Researcher: The target is an acyl-CoA thioesterase from Candidatus Parvarchaeota, possibly one domain of it: MDNFIKKETVRMYDVDAQGVVHYASYYRFFTNTLEEYAKANFEGLLSEMSNDTWFVTVESKATYHKPVRLGDTLEIHMNAKIVSKSAVRFDFRVFKGETLTAEGYITQVCIDPKVWKPKPIPESLVKKIGN

The starting binder is a nanobody, numbered sequentially along its chain: QVQLVESGGGSVQAGGSLRLSCAASGYTDSILISGWFRQAPGKEREGVAALNTGGGSTYYADSVKGRFTVSLDNAKNTVYLQMNSLKPEDTALYYCAALVRSPGGTVIRPDENYWGQGTQVTVSA

Modelled complex:
């Protein structure tokens, strides 16, 4: 099970009037990380997933430990785990330096966009997530 | 609860155009997929076009690609189906549909899609 890491810089649109990251921005960090993971691992398969296979978010959660402020540089660590034939869970840990500042998860279900029903996760993705 | 109301159906000659509308109300922020199915007499209901509301991706059945366009007006919570170059085989009852996230759930229940009442499209040769 590979750990995927994305760096983020906190921008003005991520913060409230006090320069502190508001909760909605953590989901942006998670989603951006997931998008980069998908691009890096499924370059040829991304278009196929767009055409015949969708992943839709059915659950997400974030837990905040310490404030993060405008201009901070973050590392978003992501792991993926298959939790059923059609579902994948992505766990996130947000670090500022060595400090865990937030954590959370996104659960996605693999959907056939033709009929809008759950379908098995493609085997190529199963092999990549592991193991 | 999500409620869907279709409009815009009618009769048109082959080669013509129609635009279907589907107004959504209720807990629309829980909608994951919205779009259109159709059912011709004696046939099973089939997916025509779908919109992934989270990422904006679209799906089209092969039989309508290049002729139909699905779109969303977020301000009005309205999904459109622009149908161009209509053919007699496009004649069907068109249903607006929405797939919603289950309450508290990690499970999608496709058999619990929300459906409109349908709007008839008739294309004469």
């Amino acid at each position: 099970m590979d750990n995927f890491i994305k760096k983020e810089t906190v921008r003005m649109y991520d913060v409230d009037a006090q320069g502190v990251v508001h909760y909605a921005s953590y989901y942006r960090f998670f989603t951006n990380t997931l998008e980069e993971y998908a691009k890096a691992n499924f370059e040829g398969l991304l278009s196929e997933m767009s055409n015949d296979t969708w992943f839709v978010t059915v659950e997400s959660k974030a837990t905040y430990h310490k404030p993060v402020r405008l201009g901070d540089t973050l590392e978003i660590h992501m792991n993926a785990k298959i939790v059923s034939k059609s579902a994948v869970r992505f766990d996130f840990r947000v670090f500022k330096g060595e400090t865990l500042t937030a954590e959370g998860y996104i659960t996605q279900v693999c959907i056939d966009p033709k009929v809008w029903k759950p379908k098995p996760i493609p085997e190529s993705l199963v092999k990549k997530i592991g193991n | 609860q999500v409620q869907l109301v279709e409009s815009g159906g009618g009769s048109v000659q082959a080669g013509g155009s129609l635009r279907l509308s589907c107004a959504a109300s209720g807990y629309t922020d829980s909608i994951l997929i919205s779009g259109w199915f159709r059912q011709a007499p004696g046939k099973e209901r089939e997916g025509v076009a779908a919109l992934n509301t989270g990422g904006g991706s679209t799906y089209y059945a092969d039989s309508v690609k290049g002729r139909f366009t699905v779109s969303l007006d977020n301000a009005k919570n309205t999904v459109y189906l622009q149908m161009n170059s209509l053919k007699p085989e496009d004649t069907a009852l068109y249903y607006c549909a929405a797939l919603v996230r289950s309450p508290g759930g990690t499970v999608i229940r496709p058999d619990e899609n929300y459906w409109g009442q349908g709007t008839q499209v008739t294309v004469s040769a």

Where do they meet?

Modeller: On a largely hydrophobic patch of target strands bearing Trp54, Val56, Val58 and Trp116, with Glu59 and the loop from Pro113 to Val115 alongside. All structures and binding effects here are computed, with none tested experimentally. Swapped residues are always the binder's, and those they touch are the target's.

Researcher: The first trial swaps Ser57 to Thr, Tyr59 to Arg and Ile108 to Val. In CDR2, Ser57 touches Trp54, and Tyr59 covers Trp54, Pro113 and Lys114. CDR3's Ile108 meets Val58, Val109 and Ile111. Does the variant lose affinity?

Modeller: Yes, a large loss is predicted, with no reliable placement. Removing Tyr59's broad ring may contribute. The starting design remains the parent sequence, the best so far, on which the next trial builds.

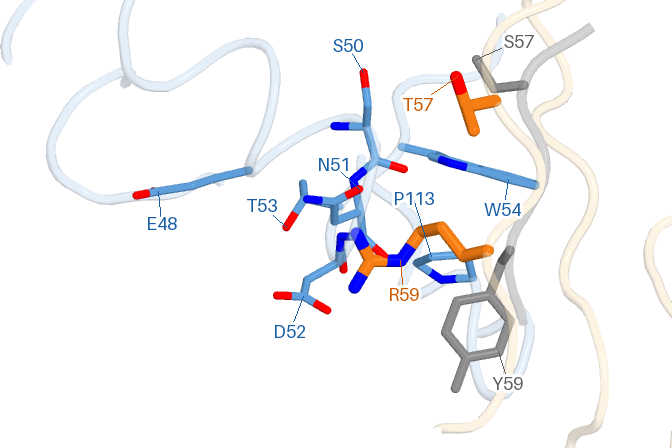
Tyr59 to Arg and Ser57 to Thr are overlaid on the parent pose near target Trp54 and Pro113, with old side chains gray, new ones orange and target residues blue. Each close-up shows one of several predicted models, with close polar atoms joined by dashes; the description keeps to bonds found in a majority of the models.

Researcher: CDR1's Ile33 touches Trp54, Val56 and Trp116, while Ser34 grazes Trp116 and CDR3's Ala97 rests against it. Do Ile33 to Tyr, Ser34 to Trp and Ala97 to Ile improve or spoil binding?

Modeller: They are predicted to spoil it badly. The pose is uncertain, but three larger side chains may crowd Trp116.

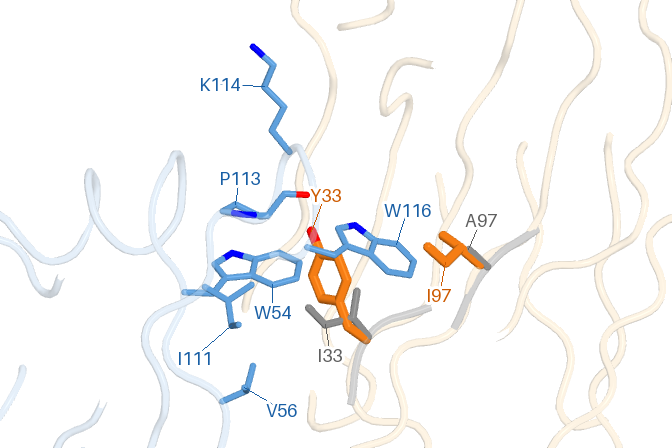
Ile33 to Tyr and Ala97 to Ile are overlaid near target Trp54 and Trp116.

Researcher: In CDR2, Ala50 contacts both tryptophans and Asn52 contacts Trp54. CDR3's Gly105 skims Val58 and Glu59. Are Ala50 to Leu, Asn52 to Val and Gly105 to Trp a gain for affinity?

Modeller: No, predicted affinity falls sharply, and the new contacts are unclear. Leucine may not fit where alanine meets the tryptophans.

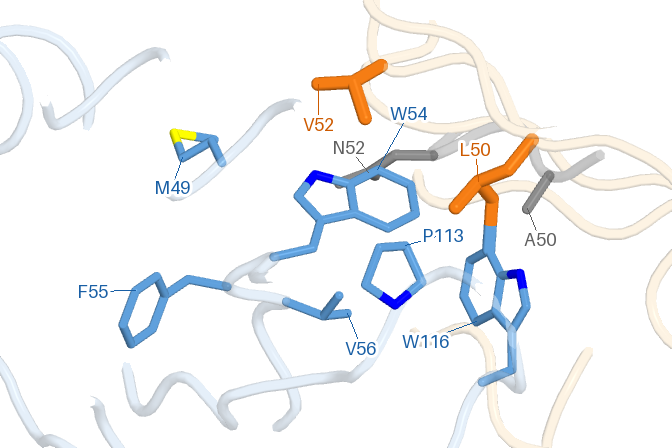
Ala50 to Leu and Asn52 to Val appear near target Trp54 and Trp116.

Researcher: CDR1's Gly35 brushes Trp116, CDR2's Leu51 brushes Trp54, and CDR3's Leu99 lies against Trp116. How do Gly35 to Arg, Leu51 to Phe and Leu99 to Asn change affinity?

Modeller: They are expected to lower it greatly. No dependable pose emerges, perhaps because charged and polar groups replace Trp116's nonpolar surroundings.

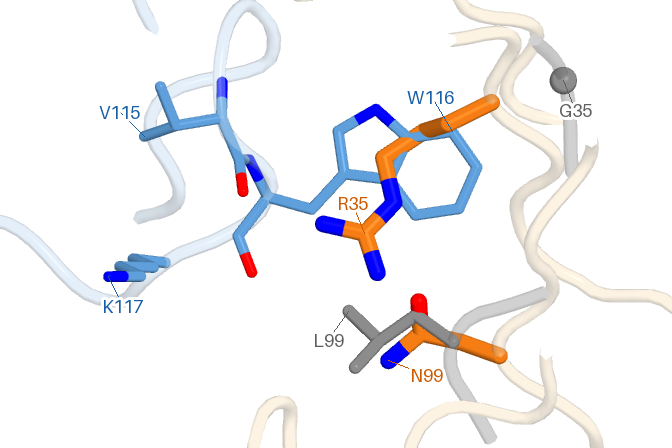
Gly35 to Arg and Leu99 to Asn are overlaid near target Val115 and Trp116.

Researcher: Asn52 touches Trp54. In CDR3, Pro103 has no lasting contact and Pro110 meets Pro118. What is the impact of Asn52 to Tyr, Pro103 to Arg and Pro110 to Lys?

Modeller: Computed binding strength decreases steeply, leaving the placement in doubt. Losing two prolines might loosen CDR3, though no swap is isolated.

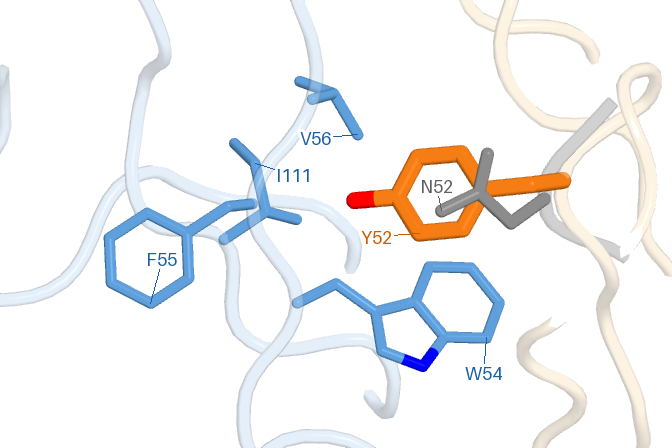
Asn52 to Tyr is overlaid near target Trp54 and Val56.

Researcher: Explain what Asn52 to Tyr does alongside Thr53 to Ile in CDR2 and Asp111 to Leu in CDR3. Of these, only Asn52 holds a contact, with Trp54.

Modeller: The set enhances predicted binding and becomes the parent sequence. Tyr52 lies against Trp54 and Val56 and hydrogen-bonds to Thr57's backbone, while Leu111 reaches Val58. Ile53 has no regular partner. Elsewhere, binder Ile108 trades Val109 for Val83, Ile33 leaves Val56, and Thr106 leaves Glu59. Added hydrophobic cover and the hydrogen bond plausibly help, although the previous trial shows that Tyr52 guarantees no gain.

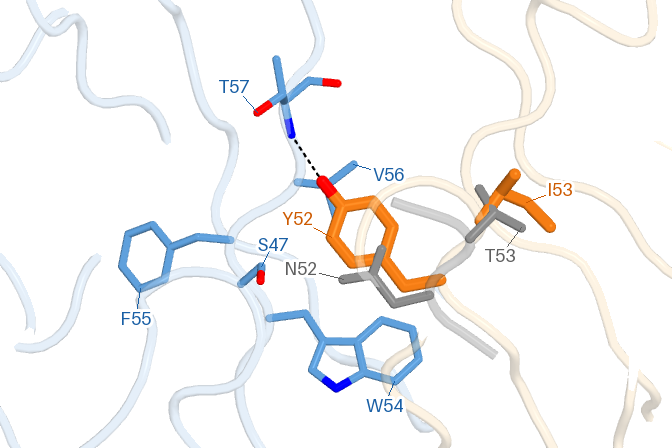
Asn52 to Tyr and Thr53 to Ile appear near target Trp54, Val56 and Thr57.

Researcher: In CDR3, Arg101 touches Val58, Ser102 has no consistent contact and Asn113 grazes Trp116. Does a variant with Arg101 to Val, Ser102 to Leu and Asn113 to Leu lose affinity?

Modeller: No, it gains predicted affinity and becomes the parent sequence. Val101 keeps Val58, Leu113 settles against Trp116, and Leu102 stays unengaged. Binder Val107 now meets Val83, and binder Arg109 forms a salt bridge with Glu59. Nonpolar side chains probably suit this surface better, and the bridge may add to that.

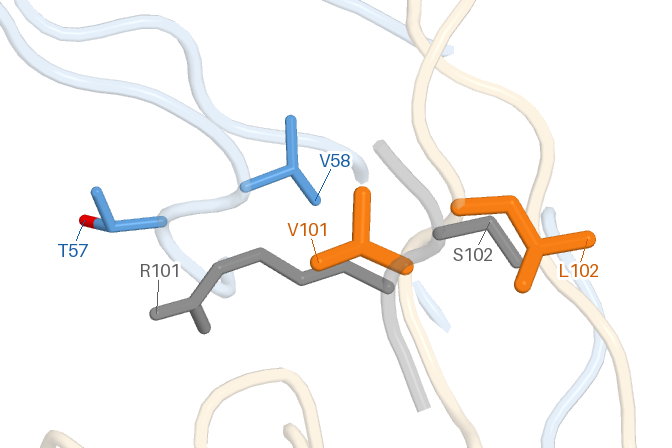
Arg101 to Val and Ser102 to Leu appear near target Thr57 and Val58.

Researcher: Ile33 contacts both tryptophans, Ser34 grazes Trp116, and CDR2's Thr58 skims Asn51 and Trp54. Do Ile33 to Thr, Ser34 to Arg and Thr58 to Leu improve or spoil binding?

Modeller: They spoil modelled binding severely. The swapped positions keep similar contacts, but binder Leu32 loses Val58 and the Arg109 salt bridge breaks, suggesting an indirect cost.

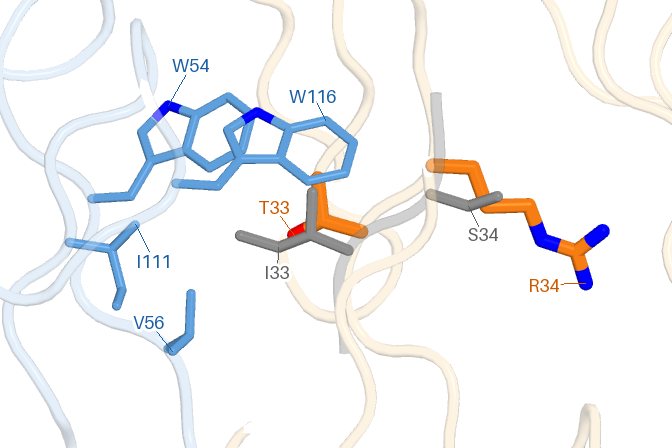
Ile33 to Thr and Ser34 to Arg appear near target Trp54 and Trp116.

Researcher: Ser34 and Thr58 make those same light contacts, and Ala97 abuts Trp116. Do Ser34 to Ala, Thr58 to Phe and Ala97 to Tyr bring a gain in affinity?

Modeller: No, expected affinity drops far, without a trustworthy pose. Like isoleucine earlier, tyrosine at 97 may take space that Trp116 needs.

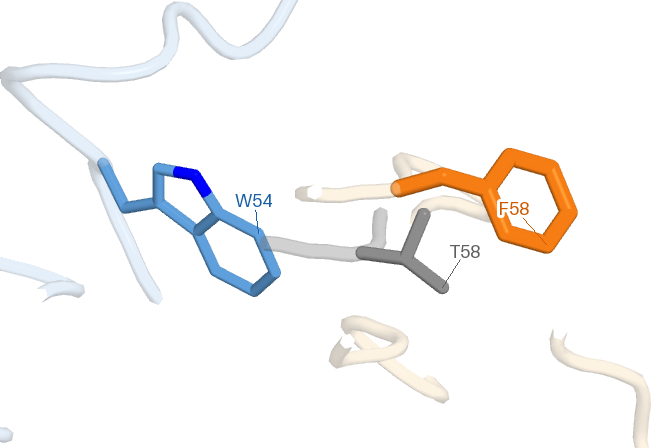
Thr58 to Phe appears near target Trp54.

Researcher: Gly35 brushes Trp116, Tyr59 spans Asn51, Trp54, Pro113 and Lys114, and Val107 meets Val83. How do Gly35 to Ile, Tyr59 to Trp and Val107 to Met change affinity?

Modeller: They are predicted to lower it greatly, and the arrangement is unresolved. All three add bulk, so shape may matter as much as hydrophobicity.

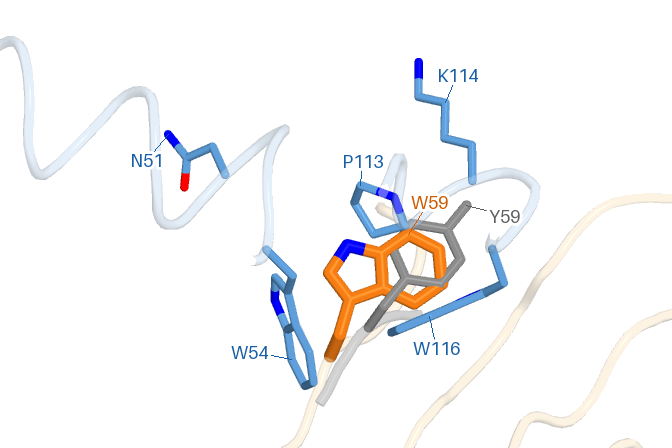
Tyr59 to Trp appears near target Asn51, Trp54, Pro113 and Lys114.

Researcher: Identify the impact of Ile33 to Leu, Gly35 to Leu and Thr58 to Glu. Ile33 touches both tryptophans, Gly35 skims Trp116, and Thr58 skims Asn51 and Trp54.

Modeller: Computed binding strength decreases sharply. The contacts cannot be assigned, but a side chain at 35 could again obstruct Trp116.

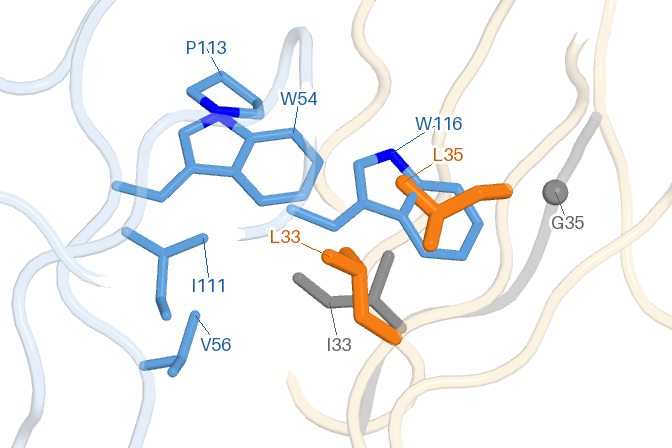
Ile33 to Leu and Gly35 to Leu are overlaid near target Trp54 and Trp116.

Researcher: Ser34 grazes Trp116, Tyr52 bonds to Thr57's backbone, and Tyr59 covers Trp54 and nearby loops. What do Ser34 to Arg, Tyr52 to Phe and Tyr59 to Asn do?

Modeller: They greatly impair predicted binding. Phe52 still touches Trp54 and Val56 but, lacking the hydroxyl, loses the hydrogen bond. Asn59 hydrogen-bonds to Lys114 yet gives up Asn51. The binder's Leu32 contact and Arg109 salt bridge vanish, as in the other Arg34 variant, so that arginine may shift the loops.

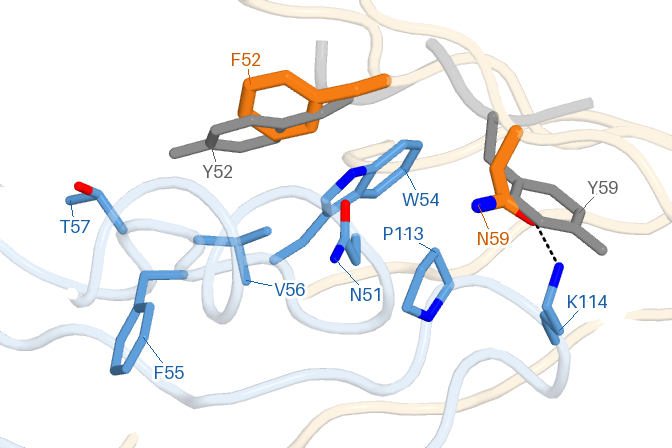
Tyr59 to Asn and Tyr52 to Phe appear near target Trp54, Thr57 and Lys114.

Researcher: In CDR1, Leu32 rests on Val58, while Ser34 and Gly35 brush Trp116. Is affinity lost with Leu32 to Val, Ser34 to Thr and Gly35 to Ile?

Modeller: Yes, a heavy loss is predicted, with no convincing placement. Crowding at 35 is again plausible.

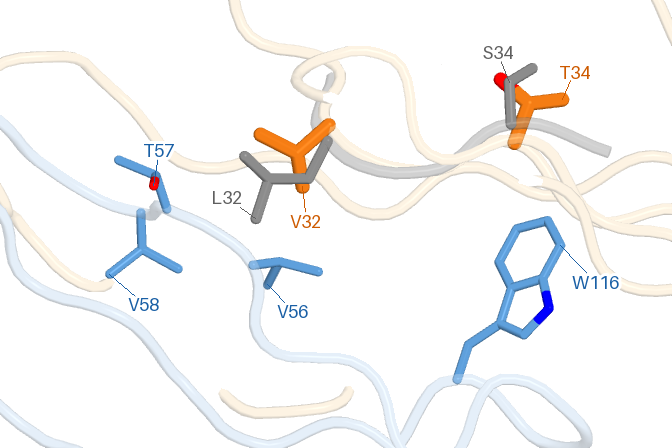
Leu32 to Val and Ser34 to Thr are overlaid near target Val58 and Trp116.

Researcher: Leu32 and Val101 touch Val58, and Ser57 touches Trp54. Do Leu32 to Phe, Ser57 to Asn and Val101 to Ile improve or spoil binding?

Modeller: They spoil modelled binding, though less severely. All three keep their partners and Phe32 adds Val56, so the contacts do not explain the loss.

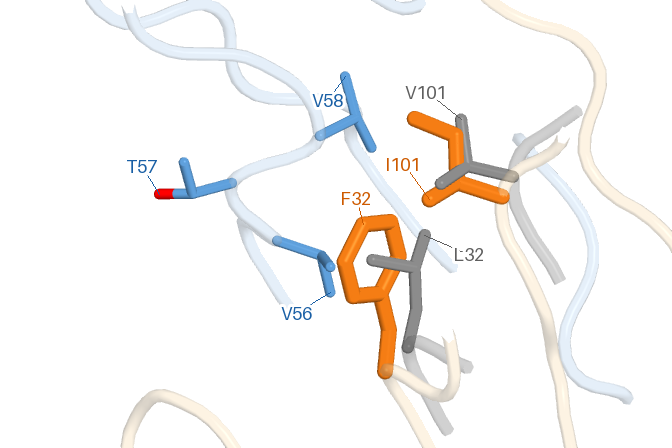
Leu32 to Phe and Val101 to Ile appear near target Val56 and Val58.

Researcher: Leu32 meets Val58, while CDR3's Ala98 grazes Trp116 and Leu99 lies against it. Are Leu32 to Tyr, Ala98 to Pro and Leu99 to Phe a gain for affinity?

Modeller: No, predicted affinity is much reduced and the pose is doubtful. Proline may distort the base of CDR3, or the rings may be too bulky.

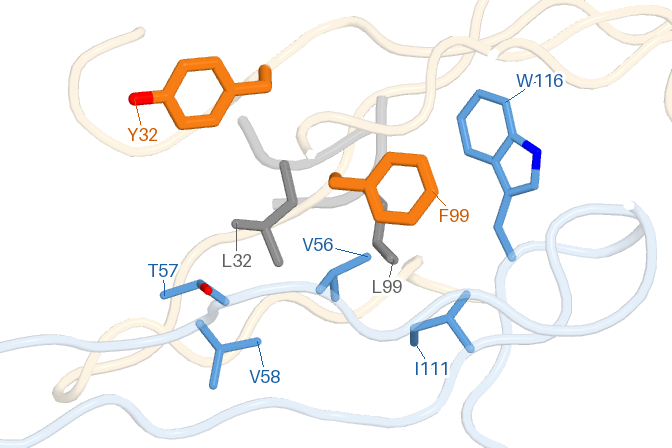
Leu32 to Tyr and Leu99 to Phe are overlaid near target Val58 and Trp116.

Researcher: Which design is best overall?

Modeller: The one carrying Asn52 to Tyr, Thr53 to Ile, Arg101 to Val, Ser102 to Leu, Asp111 to Leu and Asn113 to Leu. It is predicted to bind far better than the start, with moderate confidence in its interface: QVQLVESGGGSVQAGGSLRLSCAASGYTDSILISGWFRQAPGKEREGVAALYIGGGSTYYADSVKGRFTVSLDNAKNTVYLQMNSLKPEDTALYYCAALVVLPGGTVIRPLELYWGQGTQVTVSA

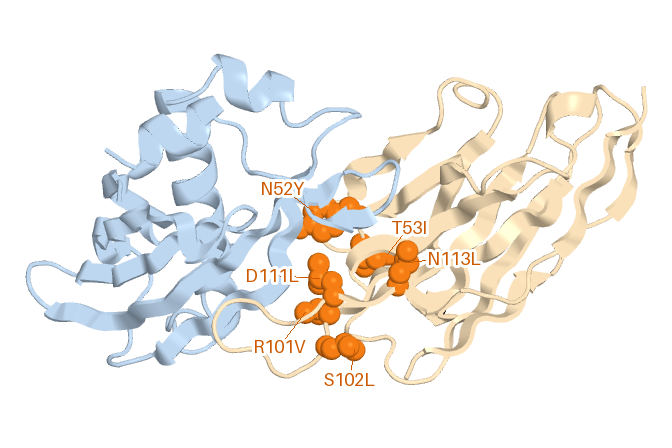
The whole complex shows the target in pale blue, the binder in pale orange and the changed side chains as orange spheres.

Researcher: What does this target want from a binder?

Modeller: The predictions favor closely fitted nonpolar cover for its two tryptophans. Target Trp116 takes binder Ile33, framework Phe37, Leu99 and Leu113, with small residues at 35, 50 and 97. Target Trp54 takes binder Ser57 and tyrosines at 52 and 59, with Tyr52 also bonding to the target backbone. Aliphatic side chains at binder 32, 101 and 107 suit target Val58 and Val83, and binder Arg109 pairs with target Glu59.

They disfavor added bulk at 35, 50 or 97, arginine at 34, and replacing either tyrosine. Because the swaps come in groups, each preference for a single position remains an inference.